# Fitting a nanobody to a Fibrobacter HPt domain

How does a binder grip a surface made of small nonpolar side chains with charges close by? This site on an HPt domain-containing protein from Fibrobacter posed that problem. Its helices presented alanines, a phenylalanine and a leucine among a lysine, glutamates and neutral polar groups, which are costly to bury without a partner.

Target sequence: MTLSEFYSSLGESLDAVLERLRMESRVAKYLGLFLNDPSFSELKAAFAANDAKTAFRAAHTLKGVAANLGLNKLSASSSELTEDLRPEAFTANSQALLEKVEADYVAAVAGIKQLN

Starting nanobody: QVQLVESGGALVQPGGSLRLSCAASGFTSSSNLYRWYRQAPGKEREWVAGILISGSITSYEDSVKGRFTISRDDARNTVYLQMNSLKPEDTAVYYCAKVDKTPSGSYYEYWGQGTQVTVSS

The predicted pose of the binder on its target:
Amino acid sequence: MTLSEFYSSLGESLDAVLERLRMESRVAKYLGLFLNDPSFSELKAAFAANDAKTAFRAAHTLKGVAANLGLNKLSASSSELTEDLRPEAFTANSQALLEKVEADYVAAVAGIKQLN
Amino acid sequence: QVQLVESGGALVQPGGSLRLSCAASGFTSSSNLYRWYRQAPGKEREWVAGILISGSITSYEDSVKGRFTISRDDARNTVYLQMNSLKPEDTAVYYCAKVDKTPSGSYYEYWGQGTQVTVSS
Repeated sequence: MTLSEFYSSLGESLDAVLERLRMESRVAKYLGLFLNDPSFSELKAAFAANDAKTAFRAAHTLKGVAANLGLNKLSASSSELTEDLRPEAFTANSQALLEKVEADYVAAVAGIKQLN
Repeated sequence: QVQLVESGGALVQPGGSLRLSCAASGFTSSSNLYRWYRQAPGKEREWVAGILISGSITSYEDSVKGRFTISRDDARNTVYLQMNSLKPEDTAVYYCAKVDKTPSGSYYEYWGQGTQVTVSS
């Protein structure tokens, strides 16, 4: 799967990402590094620990990393969860928002692993 | 109707081991977030361990790390807390909790009734 096919498969645009990162080789490199980014696993661990402060920080980091890589769907769902957690307390909506982030994260990671 | 049933609490000597079980029934959501809490006499309820079953993520409170292990049995809708090297300060009522949907679709943390663990020589 090419970079263009990857971004299209997620409903995203490689051209928009290239405006920021300039080179396809850099985009591919940073997508590969994203597989090792701990933010999502830290977010899930914070939910397991009932630790809303840590969950907020992890969601906020994931939002930023996703935005920089042009993963705008994941950045948007992460942003929505970030705003829900900003008071550093879980709400009745927090679990549903985590599930939305997880769906977007899993789709992105699966696509990255298919890159040539 | 949703239900959480803890079992396995007992009186044990210091250094002993117990395995607590939390059997879940009546839940219809795909949410798989469980936590164990404990409440010692005269103290506030505190978080001990948690598991987010999708992705097999576990977390532990510092004083139990290396001694307690949370795990699950998918086939039985059951979560376990293996407690090794038990200390008198582990004496508490242990509660299982599950984050899942209400019938109205909001998420809520459901609680069992608790099981007593007593560590005494």

Every structure and outcome here came from prediction, and none was measured. Residues are numbered sequentially along each chain, not by an antibody scheme. Each trial altered the best design so far, called the parent, and was compared with it.

## Trial 1: S54->D

With S54->D in the binder's CDR2, predicted affinity was far lower. Serine had hydrogen-bonded to target E102, and the variant had no reliable bound structure. Aspartate probably turned that pairing into a repulsion between negative charges.

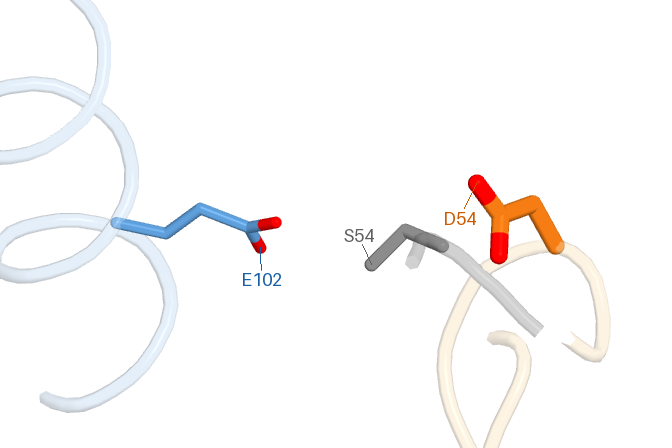
S54->D beside target E102, with the old side chain gray, the new one orange and the target blue. In every panel, a dashed line is a polar contact in that particular model; the text follows the consensus of the predictions, so the two can differ.

## Trial 2: G50->M and I57->D

The CDR2 pair G50->M and I57->D ranked far worse. G50 had grazed target A48, while I57 lay against target K44 and A45. No convincing complex remained. Methionine may have been too bulky, or aspartate too polar, but their effects could not be separated.

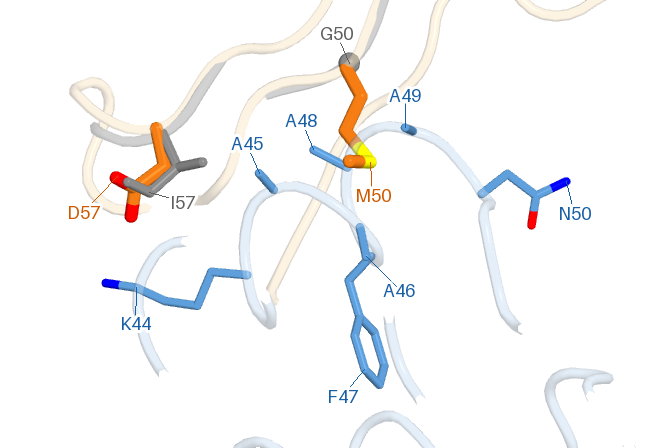
G50->M and I57->D overlaid on the parent's pose, near target K44, A45 and A48.

## Trial 3: L33->F

L33->F in CDR1 made the nanobody much less likely to bind, by the model. Leucine had rested on target F47 and A48, whereas the variant could not be placed with confidence. A rigid ring, though also nonpolar, may not have fitted there.

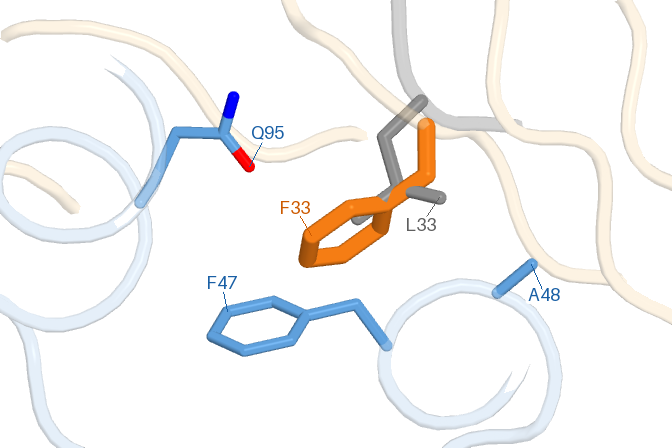
L33->F with target F47, A48 and Q95.

## Trial 4: R35->I

After R35->I in CDR1, computed binding went down sharply. Arginine had pressed against target A48 and N50 and hydrogen-bonded to N50 and the F47 backbone. Isoleucine's shorter side chain cannot donate hydrogen bonds, which plausibly explains why no dependable complex emerged.

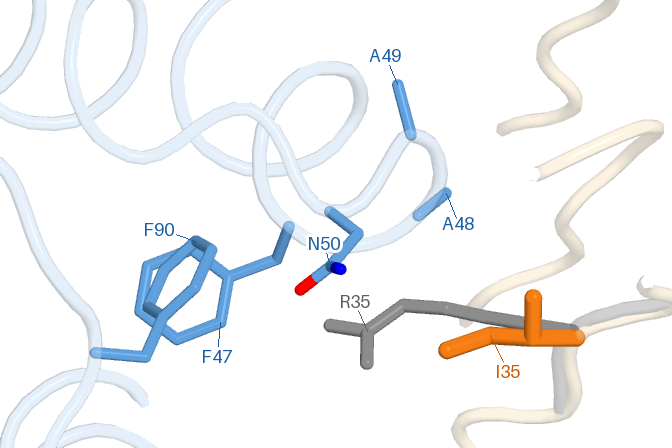
R35->I overlaid on the parent's pose, near target F47, A48 and N50.

## Trial 5: I57->N

The CDR2 substitution I57->N was predicted to be strongly deleterious. Isoleucine had covered target K44 and A45, and without it the binder's placement became uncertain. Lysine's hydrocarbon stem and alanine's methyl group probably made poor neighbors for a small, polar amide.

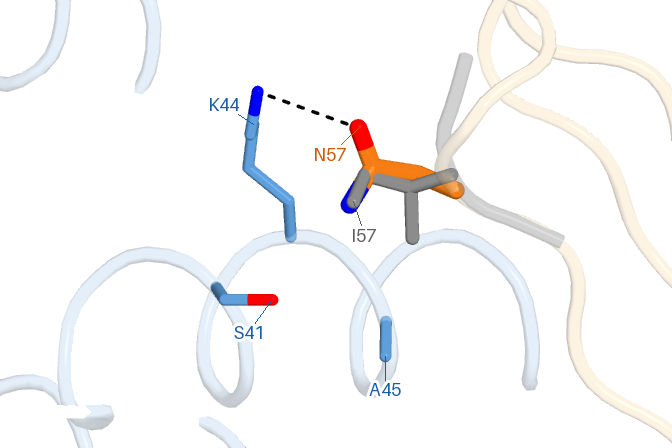
I57->N facing target S41, K44 and A45.

## Trial 6: L33->N

L33->N in CDR1 left predicted affinity far lower. Leucine's contacts with target F47 and A48 gave way to no clear binding mode. Asparagine is roughly leucine's shape, so this position seemed to need nonpolar character as well as fit.

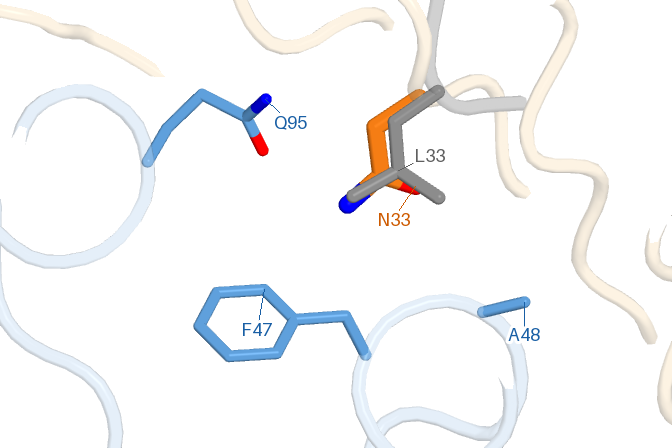
L33->N beside target F47, A48 and Q95.

## Trial 7: L52->F

With L52->F in CDR2, computed binding went up, and the variant became the parent. Leucine had contacted only target K44, while phenylalanine also reached F47 and L98. Binder S54 traded its hydrogen bond to target E102 for a backbone hydrogen bond with K44. The ring likely helped by spanning nonpolar surface on both helices.

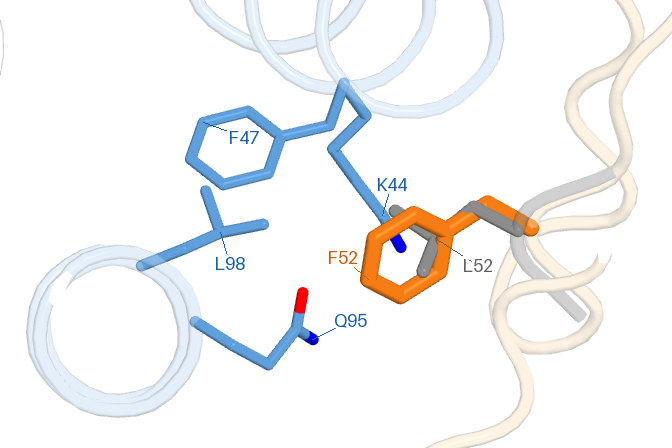
L52->F among target K44, F47, Q95 and L98.

## Trial 8: L33->I and I57->W

Combining L33->I in CDR1 with I57->W in CDR2 made binding much less likely, by the model. The old side chains had covered target F47 and A48, and K44 and A45, respectively. The new ones had no trustworthy placement. Either isoleucine's different branching or tryptophan's bulk could have been responsible.

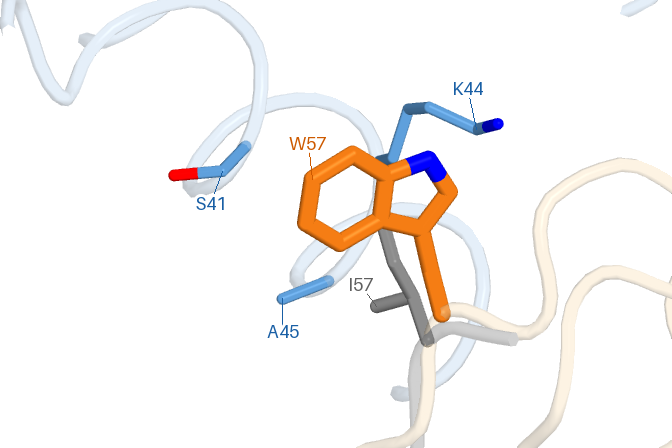
I57->W with target S41, K44 and A45.

## Trial 9: G55->D and I57->W

Together, G55->D and I57->W in CDR2 were predicted to be beneficial, and both were carried forward. Glycine had made no lasting contact, but aspartate formed a salt bridge with target K44, despite the nearby negative charge of E102. Tryptophan kept the packing on target K44 and A45 and extended it to S41.

In exchange, binder L33 and F52 lost their packing on target F47, and binder R35 lost its hydrogen bond to target N50. Neither substitution could take sole credit. Since tryptophan was accommodated here, trial 8 may have suffered from L33->I or from the absence of D55.

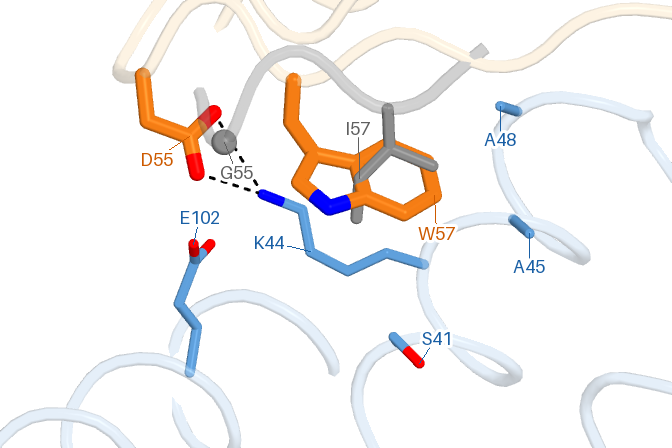
G55->D and I57->W near target S41, K44, A45 and E102.

## Trial 10: S31->G and F52->L

S31->G in CDR1 plus F52->L in CDR2 ranked far worse than the new parent. Serine had only brushed target Q95 and E99, whereas phenylalanine sat against K44 and L98. The missing ring was the likelier reason that no reliable complex appeared, although glycine could also have loosened CDR1.

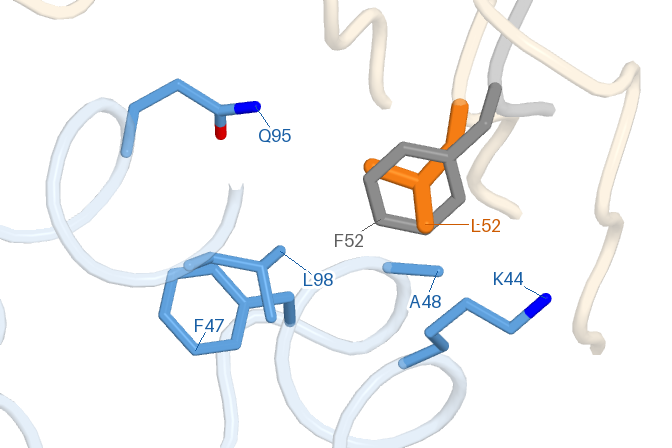
F52->L beside target K44, F47 and L98.

## Trial 11: V99->Y

For V99->Y in CDR3, predicted affinity was lower. Valine had scarcely reached target Q95. Tyrosine packed against it and hydrogen-bonded to the target's T91 backbone, while binder F52 gained contact with target A48. These added contacts did not explain the decline.

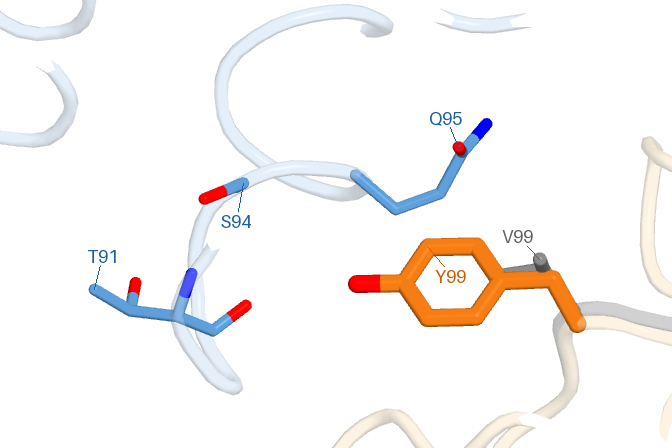
V99->Y with target T91, S94 and Q95.

## Trial 12: L33->D and S59->F

Pairing L33->D in CDR1 with S59->F in CDR2 sent computed binding steeply down. Leucine had leaned on target A48, and serine had skimmed A45 and A48. The variant had no well-defined pose. Burying a charge at position 33 was a plausible cause, but crowding by phenylalanine could not be excluded.

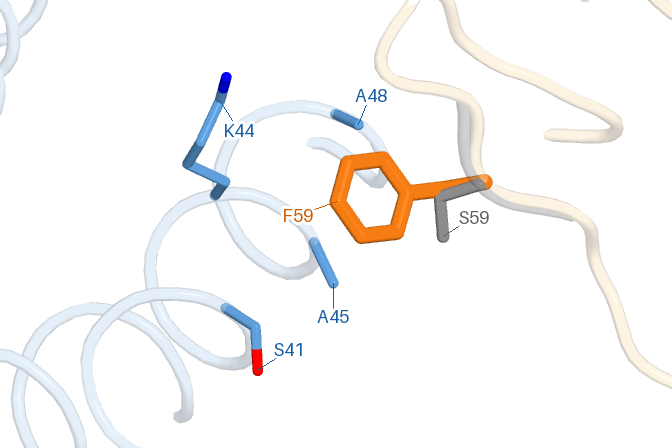
S59->F overlaid on the parent's pose, near target A45 and A48.

## Trial 13: F52->S and D55->E

The CDR2 substitutions F52->S and D55->E were predicted to be highly deleterious. In the parent, F52 had packed against target K44 and L98, and D55 had paired with K44. The variant could not be positioned reliably, perhaps because serine removed nonpolar surface or the longer glutamate came too near target E102.

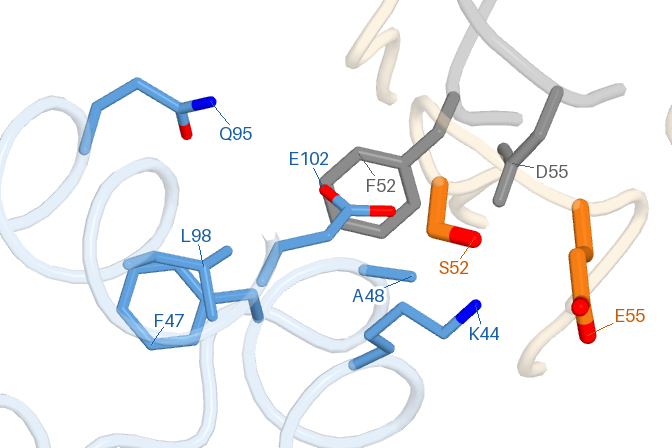
F52->S and D55->E with target K44, L98 and E102.

## Trial 14: F52->L and W57->A

With F52->L and W57->A in CDR2, the design was far less likely to bind, by the model. Both rings had touched target K44, with F52 also on L98 and W57 on S41 and A45. Shrinking both left no credible complex, presumably through lost packing.

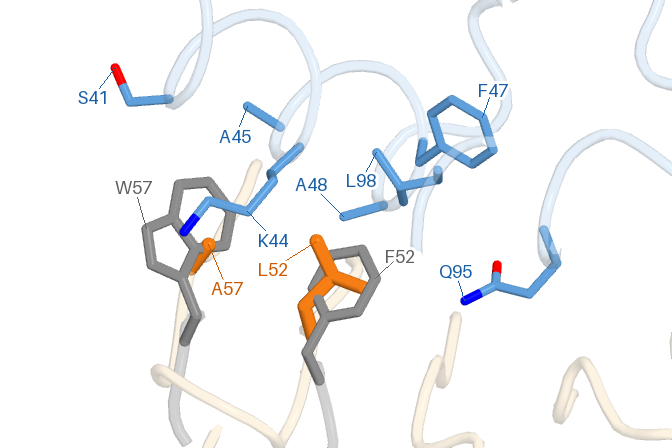
F52->L and W57->A near target S41, K44, A45 and L98.

## Trial 15: F52->L

On its own, F52->L ranked far worse. Without the ring against target K44 and L98, the binding mode was unresolved, so this substitution alone could account for trials 10 and 14. Yet leucine had been tolerated in the starting design. CDR2 apparently depended more on phenylalanine once D55 and W57 were present.

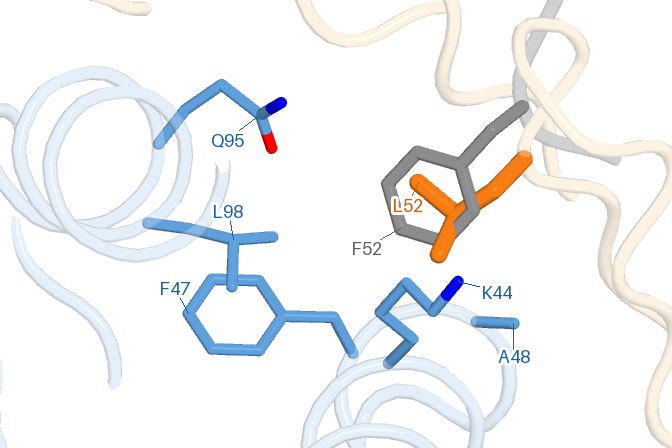
F52->L among target K44, F47, A48, Q95 and L98.

## Trial 16: R35->L and Y107->M

R35->L in CDR1 and Y107->M in CDR3 gave a much lower predicted affinity. Arginine had hydrogen-bonded to the target backbone at F47 and A48. Tyrosine had lain on target Q95 and A96, with a hydrogen bond to E99 and a backbone-to-backbone one to A92. No secure pose remained. Losing polar side chains probably hurt, though neither substitution was isolated.

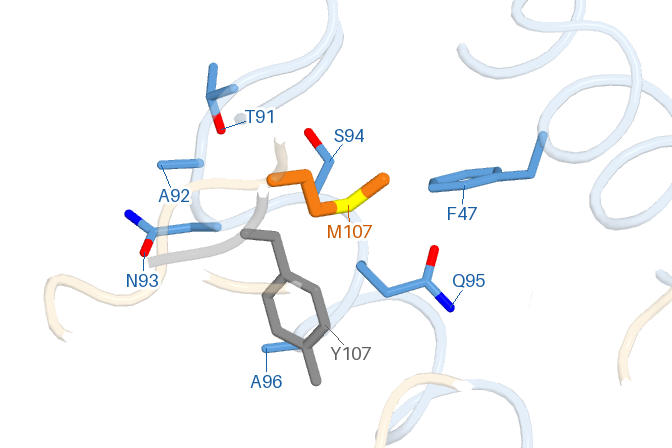
Y107->M overlaid on the parent's pose, near target A92, Q95 and A96.

## Trial 17: S106->P

S106->P in CDR3 was predicted to be about neutral, and the parent was kept. Serine and proline each made only glancing contact with target A92, suggesting that little depended on this side chain.

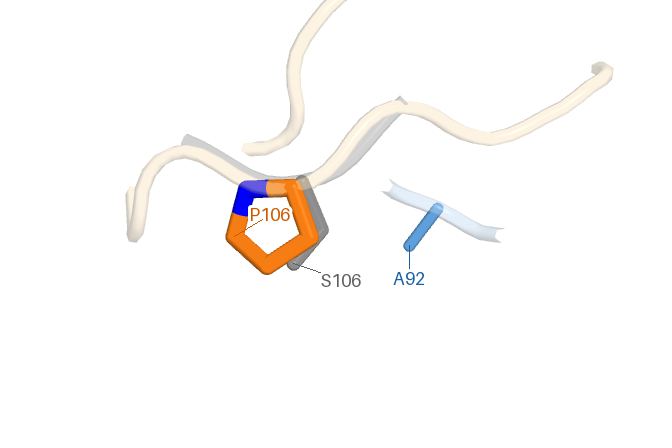
S106->P beside target A92.

## Trial 18: V99->P

With V99->P in CDR3, predicted affinity was higher, and the substitution was kept. Valine's faint contact with target Q95 became a backbone hydrogen bond. Binder S31 and N32 also gained hydrogen bonds to Q95, the latter a backbone bond, and binder L33 regained target F47. Binder Y107 lost its backbone bond to target A92 and its packing on Q95 and A96. Proline restricts the backbone, and may have shaped the loop so that CDR1 and CDR3 could both engage Q95.

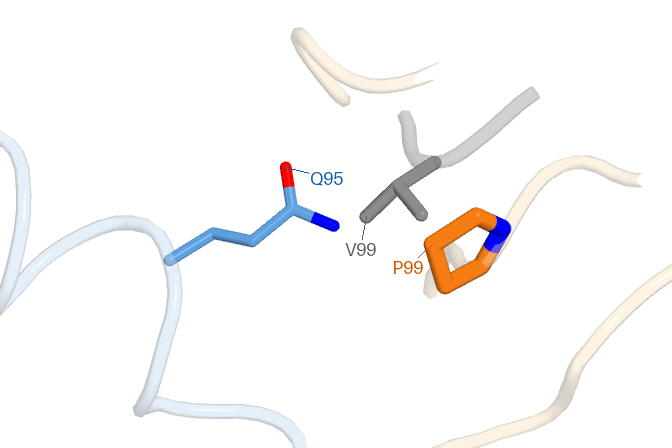
V99->P beside target Q95.

## The final design

The best design carried L52->F, G55->D, I57->W and V99->P. It ranked far better than the start, and its interface was predicted with confidence.

Final sequence: QVQLVESGGALVQPGGSLRLSCAASGFTSSSNLYRWYRQAPGKEREWVAGIFISDSWTSYEDSVKGRFTISRDDARNTVYLQMNSLKPEDTAVYYCAKPDKTPSGSYYEYWGQGTQVTVSS

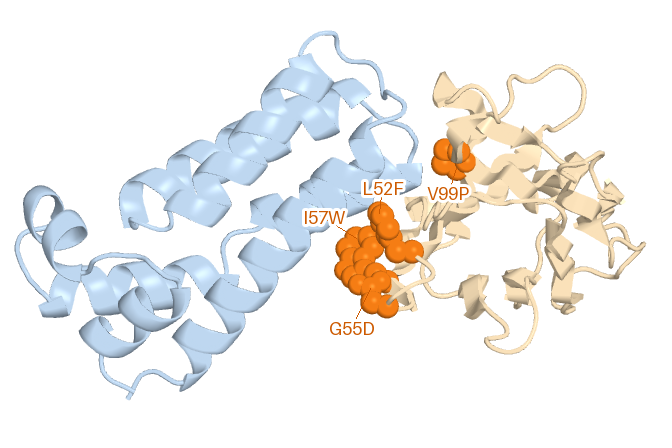
The final complex, with the target pale blue, the binder pale orange and side chains that differ from the start as orange spheres.

## What this target wants from a binder

The predictions favor surrounding target K44 with both nonpolar surface and opposite charge. Binder F52 spanned K44, F47 and L98, and had the clearest individual support. Aspartate at 55 and tryptophan at 57 were favored as a pair, supplying a salt bridge and broad packing.

Along target F47 to N50, the predictions favor leucine at binder position 33 for its nonpolar fit, and arginine at 35 as a long hydrogen-bond donor. The binder's framework residues Y37 and W47 added hydrogen bonds there, but were never varied. Near target Q95, proline at binder position 99 was favored, with hydrogen bonds from S31 and N32, while binder K101 and Y107 rested on the neighboring target loop.

The predictions argue against an acid at binder position 54 facing target E102, a small polar residue at 57, a nonpolar one at 35 and tyrosine at 99. Even swaps between nonpolar residues deserve caution: L33->F and F52->L each sharply lowered computed binding.